# Interface edits in a minibinder against PTS glucose transporter subunit IIA

The target is PTS glucose transporter subunit IIA from Actinomycetes.

Target sequence: MSIEIACPVSGEVTDLSSVSDPVFAQGIVGPGTAIYPARGGTVVRALAPLGGRVVTMHPHAFVVESPDGVRVLVHLGIDTVKLRGEGFTPLVSVGDEVRVGDILIRWDITAARDAELDLVVPVIVLDIGDREVTPLVWPGTPALEGGPLLRLS

Starting binder sequence: MSEKEKTLKELKEKLEEAKKAEGKSKEEQKKILEKDGYVLQVINDNPSVGELVEMLEEAIKKLE

Co-folded model of the target and the binder:
């Protein structure tokens, strides 16, 4: 059975290996991809990448777990924990049920940009075991929020 | 210094701090996890400094 993981933010897909934090770049957290948000303005929406339950919620990051036990981490920017929530508006809580495309965080990027933090958004599939994560969007190309991003099979 | 060498240096410094914290109080270990193990705090309900050490060791090994 394959599971499709939807794009949580509109932007340009880049290689996970090019992310500035080596824990993400070296695949230690898990396999996945990364997205530089498209910026028509200063507010980025981070959507649920799959249907399920919110198992972790921080201003800058969340994990959603599907009924099948698939967990996906979405992490907004690098070192953005240092902002202590500035610019981030979580719209859901741990334990909430969500569907693909539900808005989970609204992110005003002003503070992150002023602090010169990397705005890239890693999207990681956790604890995949023997399964494989396959990109559905190649690095260097745009992806739209809610559209196809990764396949777990 | 190349980006790879710079990254290795940073990882090794973080690893040394984490190892020193393993023998310290829970309060000291929590501070190290907040500083250098923030991803673990997002993905694991009860992360440990031992897990941070393992994560950093793996990252260094893969980069070398």
């Amino acid at each position: 059975m394959s599971i499709e993981i939807a794009c949580p933010v509109s932007g340009e897909v880049t290689d996970l290996s090019s992310v500035s934090d080596p824990v993400f770049a070296q695949g230690i957290v898990g396999p996945g991809t990364a997205i530089y948000p498209a910026r028509g303005g200063t507010v980025v929406r981070a959507l649920a990448p799959l249907g399920g339950r919110v198992v972790t919620m921080h201003p800058h990051a969340f994990v959603v777990e599907s009924p099948d036990g698939v967990r996906v981490l979405v992490h907004l920017g690098i070192d953005t924990v240092k902002l202590r929530g500035e610019g981030f508006t979580p719209l859901v809580s741990v334990g909430d049920e969500v569907r693909v495309g539900d808005i989970l965080i609204r992110w005003d990027i002003t503070a992150a940009r002023d602090a010169e933090l990397d705005l890239v958004v890693p999207v990681i599939v956790l604890d995949i075991g023997d399964r494989e994560v396959t990109p559905l969007v190649w690095p260097g190309t745009p992806a739209l929020e809610g559209g196809p991003l990764l396949r777990l099979s | 210094m190349s980006e790879k060498e710079k990254t290795l240096k940073e990882l090794k410094e973080k690893l040394e701090e984490a190892k020193k914290a393993e023998g310290k109080s829970k309060e000291e270990q929590k501070k190290i996890l907040e500083k250098d193990g923030y991803v673990l705090q997002v993905i694991n309900d009860n992360p440990s400094v031992g897990e941070l050490v393992e994560m950093l060791e793996e990252a260094i090994k893969k980069l070398e």

All structures and binding outcomes described here are computed predictions, not measurements.

## 1. Design with M55L, A59Y and L63Q

The starting binder is the first reference, meaning the best design so far. M55L, A59Y and L63Q alter its helix 4, where Met55 touches target Val23 and Ile28, Ala59 touches target Ile28, and Leu63 touches target Gln26. Introducing these edits gives a decline in predicted binding. The variant cannot be placed reliably on the target, so contacts offer no explanation.

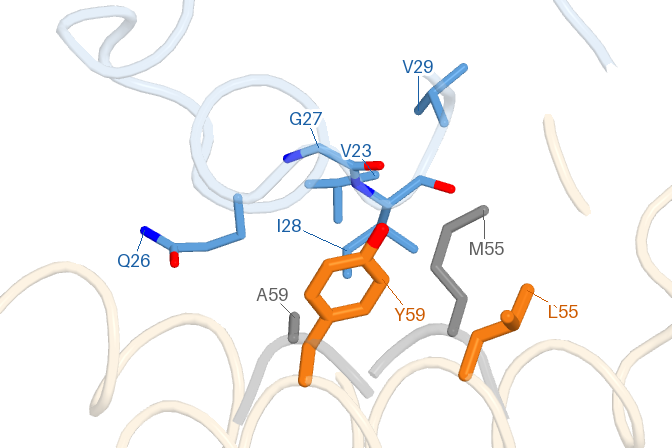
M55L and A59Y on the earlier design's pose near target Val23 and Ile28, with old side chains gray, new ones orange and target residues blue. These views use one predicted model apiece and draw its polar contacts as dashes; the text follows the consensus of the predictions, so the two can differ.

## 2. Design with L11F, I43K and E58L

L11F, I43K and E58L span three binder helices. Leu11 (helix 1) rests on target Pro22, Ile43 (helix 3) on target Leu73 and Leu126, and Glu58 (helix 4) on target Ile28. Predicted binding by the variant trails that of the reference. No dependable pose emerges; a charged lysine facing target leucines is a plausible but untested cause.

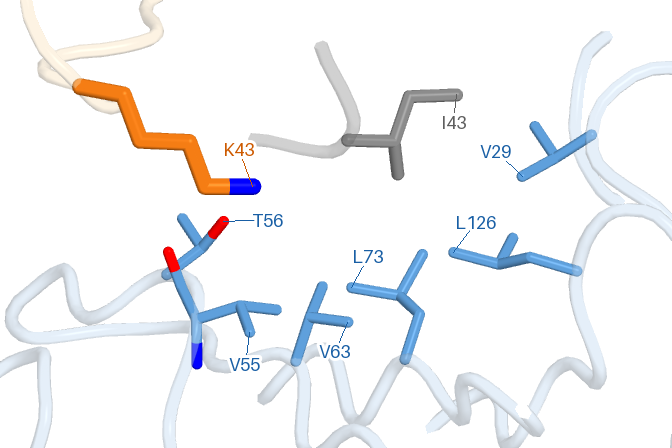
I43K on the earlier design's pose, near target Leu73 and Leu126.

## 3. Design with L11E, Y38N and K62F

The edits are L11E, Y38N and K62F. Binder Leu11 touches target Pro22, while binder Tyr38, in helix 3, hydrogen-bonds to target Asp21 and lies against His75 and Val81. Binder Lys62, in helix 4, contacts target Gln26 and Ile28 and hydrogen-bonds to the Gln26 backbone. Against the reference, this design likely loses on predicted binding. Its placement is uncertain, though lost nonpolar surface or hydrogen bonds could contribute.

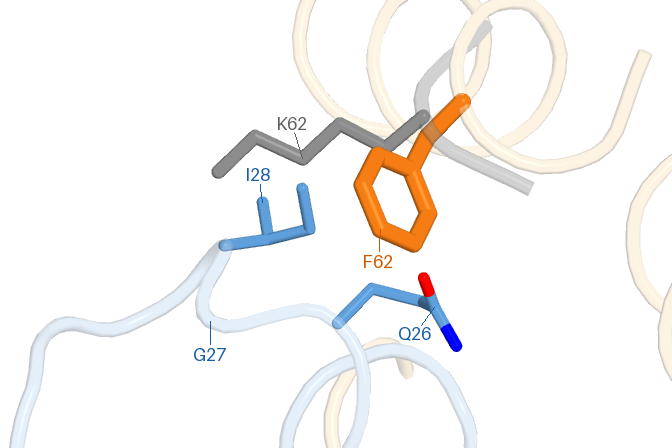
K62F on the earlier design's pose, beside target Gln26, Gly27 and Ile28.

## 4. Design with V39I and L63T

V39I enlarges binder Val39, which meets target Phe24 and Val29 from helix 3, and L63T shortens the residue beside target Gln26. Applied to this binder, the pair is predicted to be detrimental to binding. Without a reliable pose, the cost of an added methyl group cannot be distinguished from that of the smaller, more polar threonine.

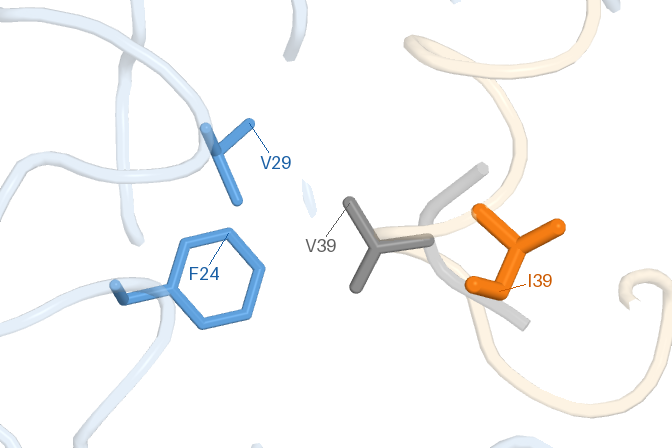
V39I with target Phe24 and Val29.

## 5. Design with I43A and E58S

I43A and E58S trim binder Ile43, which contacts target Leu73 and Leu126, and binder Glu58, which contacts target Ile28. Making both edits lowers predicted binding. The bound arrangement is unresolved, but the shorter side chains may leave nonpolar target surface uncovered.

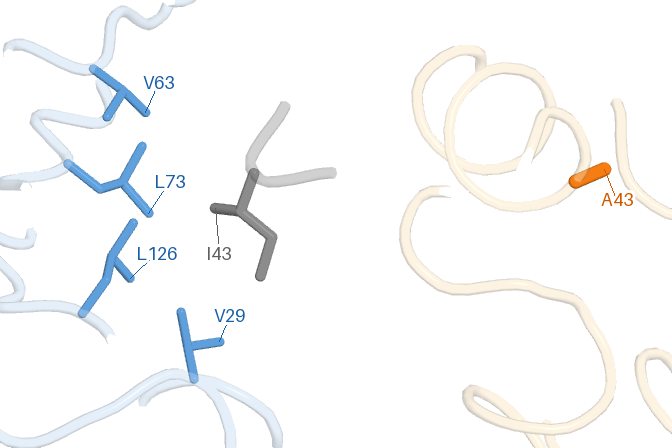
I43A on the earlier design's pose, near target Val29, Leu73 and Leu126.

## 6. Design with V42P and A59S

V42P replaces binder Val42 in helix 3, which sits against target His58 and Ala61 and makes a backbone hydrogen bond to target Thr56. A59S adds a hydroxyl to the alanine touching target Ile28. Computed binding falls behind that of the reference. There is no trustworthy pose, although proline, which lacks an amide hydrogen, could distort the helix.

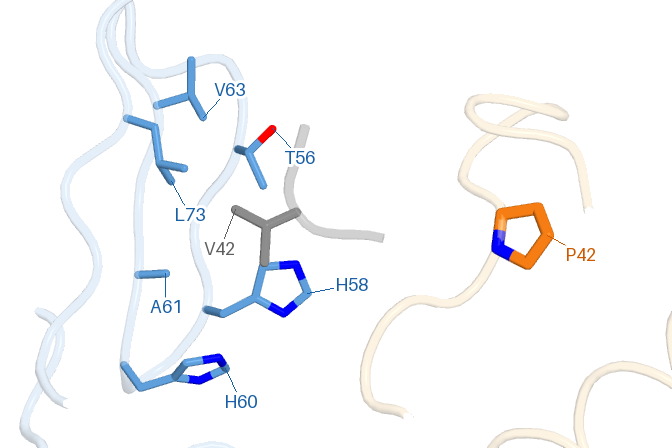
V42P on the earlier design's pose, near target Thr56, His58 and Ala61.

## 7. Design with T7L, I43L and M55V

T7L changes binder Thr7 in helix 1, next to target Pro22. I43L moves the side-chain branch facing target Leu73 and Leu126, and M55V shortens the residue on target Val23 and Ile28. This design likely loses to the reference on modelled binding. All the new side chains are nonpolar, yet no convincing complex results, and the cause remains unclear.

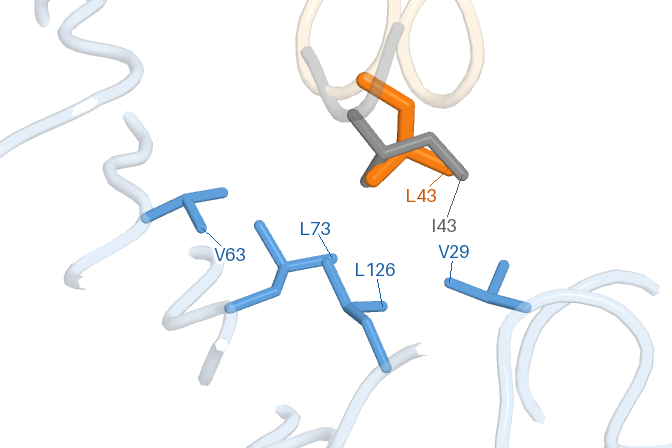
I43L with target Val29, Leu73 and Leu126.

## 8. Design with K62H and L63V

K62H and L63V alter the end of binder helix 4. Both original residues touch target Gln26, and binder Lys62 also hydrogen-bonds to its backbone and reaches target Ile28. The edits are predicted to harm binding, so the starting binder remains the reference. Shorter side chains might fail to reach Gln26, but the pose is too uncertain to tell.

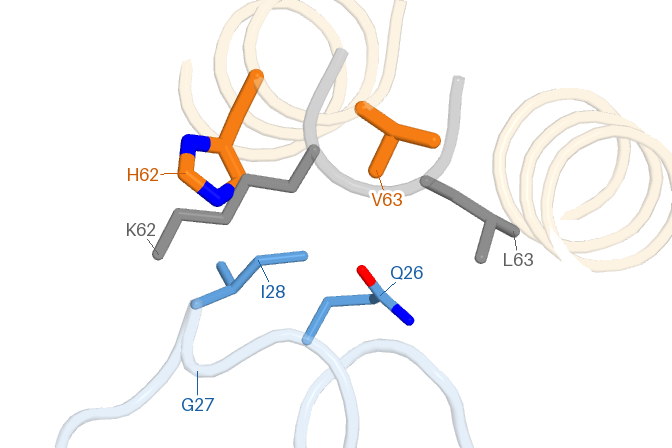
K62H and L63V beside target Gln26, Gly27 and Ile28.

## 9. Design with N46V and P47F

N46V and P47F replace binder Asn46 in helix 3 and Pro47 in the following loop, neither of which contacts the target consistently. Introducing them improves predicted binding, and this design becomes the reference.

Binder Val46 now meets target Leu126, and binder Phe47 lies against target Asp127. The pose also shifts: binder Thr7 moves from target Pro22 to Gln26, and binder Glu10 reaches target Pro22, near the similarly charged Asp21. Binder Val39 leaves target Val29, and binder Val42 loses its hydrogen bond to target Thr56. Added nonpolar contact may favor the new arrangement, though neither edit can be credited alone.

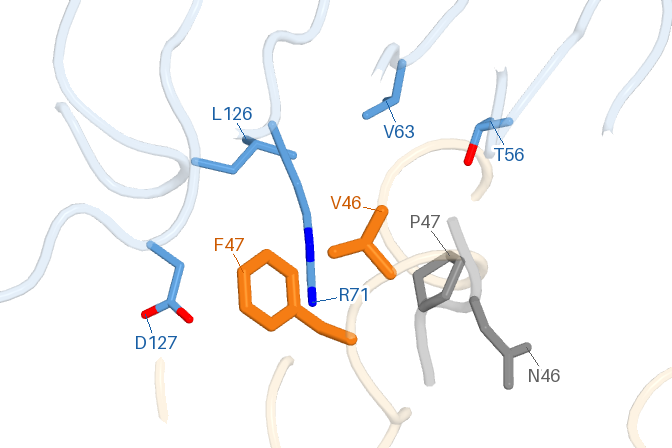
N46V and P47F near target Leu126 and Asp127, with the old binder laid onto the new pose.

## 10. Design with E10I and Y38L

E10I removes the binder carboxylate near target Asp21 and Pro22, while Y38L replaces the tyrosine now resting on target Val81. Predicted binding resembles that of the reference, which is retained. Binder Ile10 keeps the contact with target Pro22 and binder Leu38 meets target Asp79, but the salt bridge from binder Lys14 to target Asp21 disappears. Relieved repulsion and lost attraction may roughly cancel.

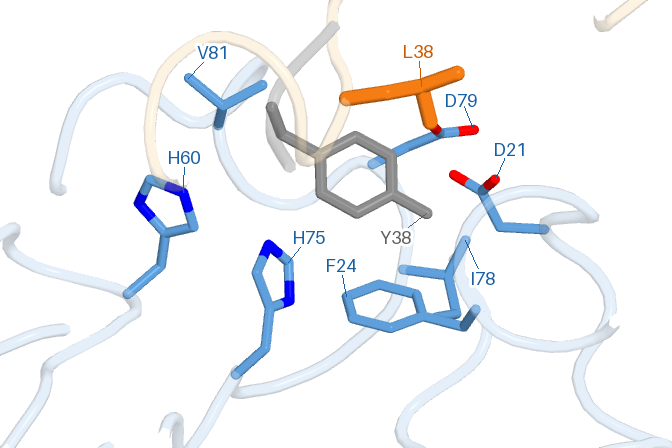
Y38L with target His75, Asp79 and Val81.

## 11. Design with D36G, Y38L and Q41V

D36G changes a binder loop residue with no persistent target contact. In helix 3, Y38L replaces the tyrosine on target Val81, and Q41V the glutamine on target His58. Against the reference, this design likely wins on predicted binding, and all three edits are carried forward.

Binder Gly36 and Leu38 make no lasting contacts, and binder Val41 only grazes target His58 and Val81, so contacts do not explain the gain. A change in loop geometry or the removal of a negative charge might contribute.

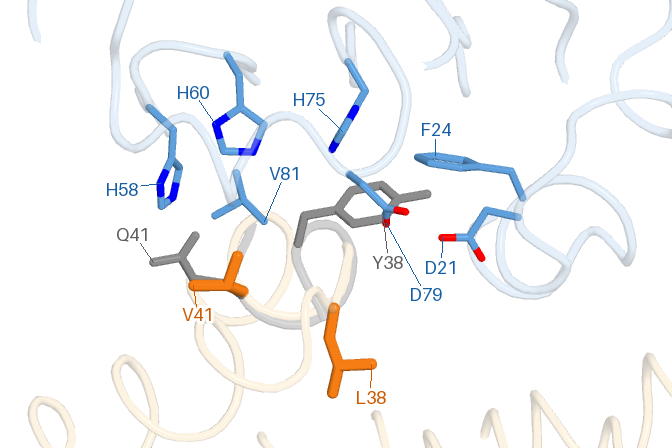
Y38L and Q41V with target His58, Asp79 and Val81.

## 12. Design with T7I, K14D and I43L

The edits are T7I, K14D and I43L. Binder Thr7 touches target Gln26, and binder Ile43 touches target Val29. Binder Lys14, in helix 1, forms a salt bridge with target Asp21 and lies along Pro22 and Val23. The combination is predicted to be highly beneficial for binding and becomes the reference.

Binder Ile7 and Leu43 keep their predecessors' partners. Contacts appear between binder Leu11 and target Val23, binder Val39 and target Asp21, and binder Val41 and target Val81. Binder Asp14 puts a negative charge near target Asp21, while binder Glu10 no longer does. Closer packing may outweigh the lost salt bridge, so the gain does not show that Asp14 itself helps. I43L also appears in the unfavorable design 7, with different companion edits and an earlier reference.

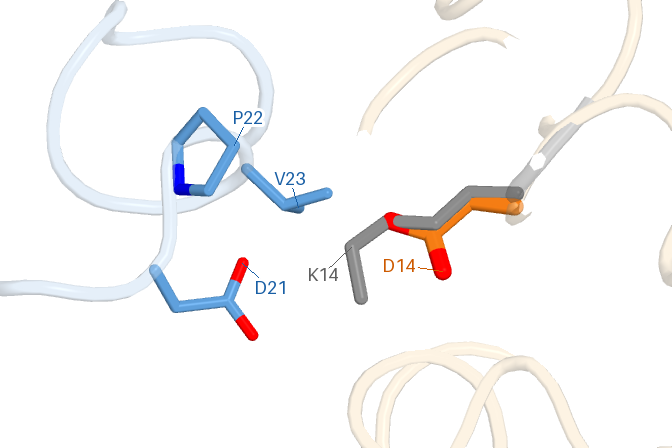
K14D beside target Asp21, Pro22 and Val23.

## 13. Design with L11E, M55P and L56F

L11E replaces the binder leucine covering target Pro22, Val23 and Ile28. In helix 4, M55P replaces the methionine on target Ile28, and L56F enlarges a leucine that lightly brushes target Val23 and Ile28. These edits bring a large decline in predicted binding. No reliable pose remains. A charge on this nonpolar patch and a proline within a helix are both plausible causes.

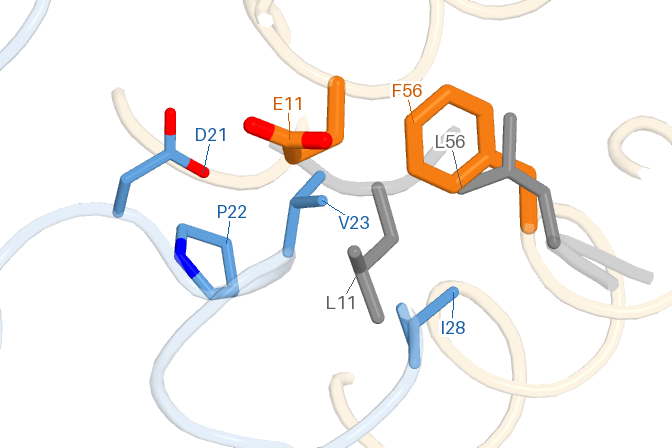
L11E and L56F with target Pro22, Val23 and Ile28.

## 14. Design with L38F and L43F

L38F and L43F put aromatic rings in place of binder Leu38, now against target Asp79 and Val81, and binder Leu43, against target Val29. Modelled binding by the variant trails that of the reference.

Binder Phe38 additionally reaches target Lys82, and binder Phe43 adds target Val23, Phe24 and Leu73. Binder Phe47 and Met55 both gain target Val29, but binder Leu11 loses target Val23. The rings may disturb the neighboring fit, which would explain why broader contact brings no advantage.

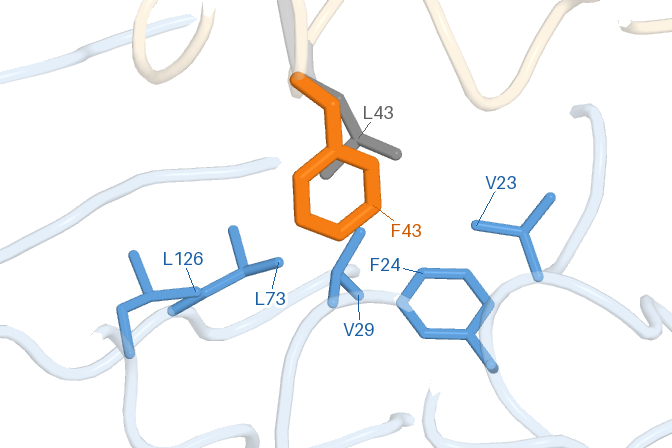
L43F with target Val23, Phe24, Val29 and Leu73.

## 15. Design with E10L and V42A

E10L replaces the binder glutamate on target Pro22. V42A shrinks the valine nestled among target His58, His60, Ala61 and His75. Against the reference, this design likely loses on predicted binding by a wide margin.

Binder Leu10 still touches target Pro22, but binder Ala42 only skims target Thr56, His58, Ala61 and Leu73. Binder Val39 loses target Asp21, and a new salt bridge from binder Glu34 to target Arg84 does not compensate. Since design 10 tolerates a nonpolar residue at position 10, an underfilled histidine site is the likelier cause.

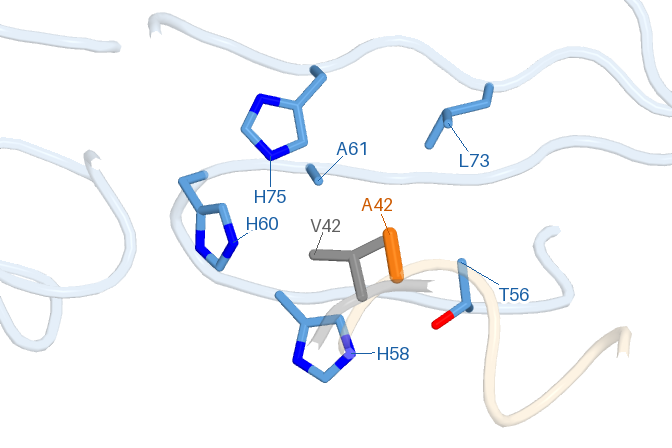
V42A among target His58, His60, Ala61 and His75.

## 16. Design with L11M, V39N and D45H

L11M alters the binder leucine on target Pro22, Val23 and Ile28, and V39N the valine on target Asp21, Val23 and Phe24. D45H replaces a helix 3 aspartate that touches target Thr56 and hydrogen-bonds to target His58. The set is predicted to be severely detrimental to binding. The complex cannot be modelled with confidence; a polar amide beside target Phe24 or loss of the histidine's carboxylate partner could be responsible.

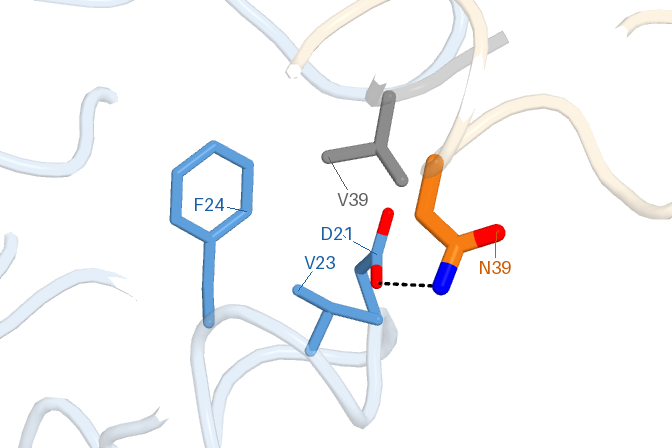
V39N with target Asp21, Val23 and Phe24.

## 17. Design with E10Y and L43Y

E10Y and L43Y substitute tyrosines for binder Glu10, on target Pro22, and binder Leu43, on target Val29. Introducing them gives a steep drop in predicted binding.

Binder Tyr10 retains target Pro22, but binder Tyr43 finds no stable partner. Binder Leu11 loses target Val23, and binder Leu38 loses target Asp79 and Val81. As in design 14, a ring at position 43 may be too bulky, and its hydroxyl would be costly to bury.

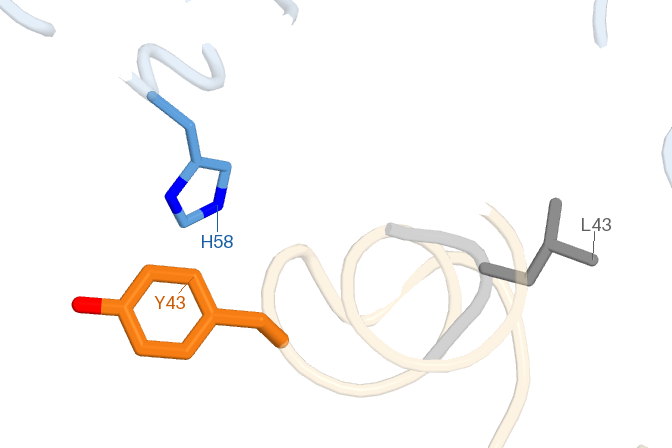
L43Y with target His58, the old binder laid onto the new pose.

## The final design and what the target favors

Design 12 is the best overall, with a confidently modelled interface and far better predicted binding than the start. It carries T7I, K14D, D36G, Y38L, Q41V, I43L, N46V and P47F.

Final binder sequence: MSEKEKILKELKEDLEEAKKAEGKSKEEQKKILEKGGLVLVVLNDVFSVGELVEMLEEAIKKLE

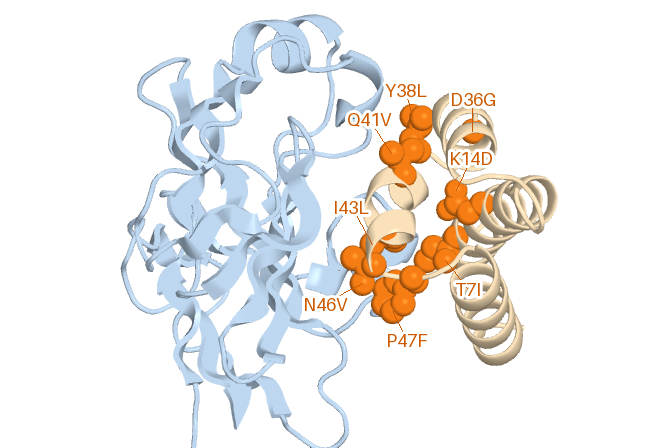
The whole final complex, with the target pale blue, the binder pale orange and side chains that differ from the start as orange spheres.

Because every design combines edits, preferences at single positions are inferences. The predictions favor a largely aliphatic face on binder helix 3. Valine at position 42 fills the site formed by target His58, His60, Ala61 and His75, and valine at 39 covers target Val23 and Phe24. Leucine at 38 and valine at 41 meet target Val81, leucine at 43 meets target Val29, and valine at 46 extends the face to target Leu126. Aspartate at 45 supplies a hydrogen bond to target His58.

The target's Pro22, Val23 and Ile28 patch appears to want nonpolar cover, provided by binder Leu11, with binder Met55 and Ala59 joining it on Ile28. Nearby, binder Ile7 rests on target Gln26. Binder position 10 keeps its contact with target Pro22 with varied side chains, and a salt bridge from position 14 seems dispensable.

The predictions disfavor designs that put charged or polar groups at binder positions 11, 39 or 43, shrink 42 or 43 to alanine, place an aromatic ring at 43, or insert proline into the contacting helices. They favor closely fitting, medium-sized nonpolar side chains over larger ones that simply touch more of the target.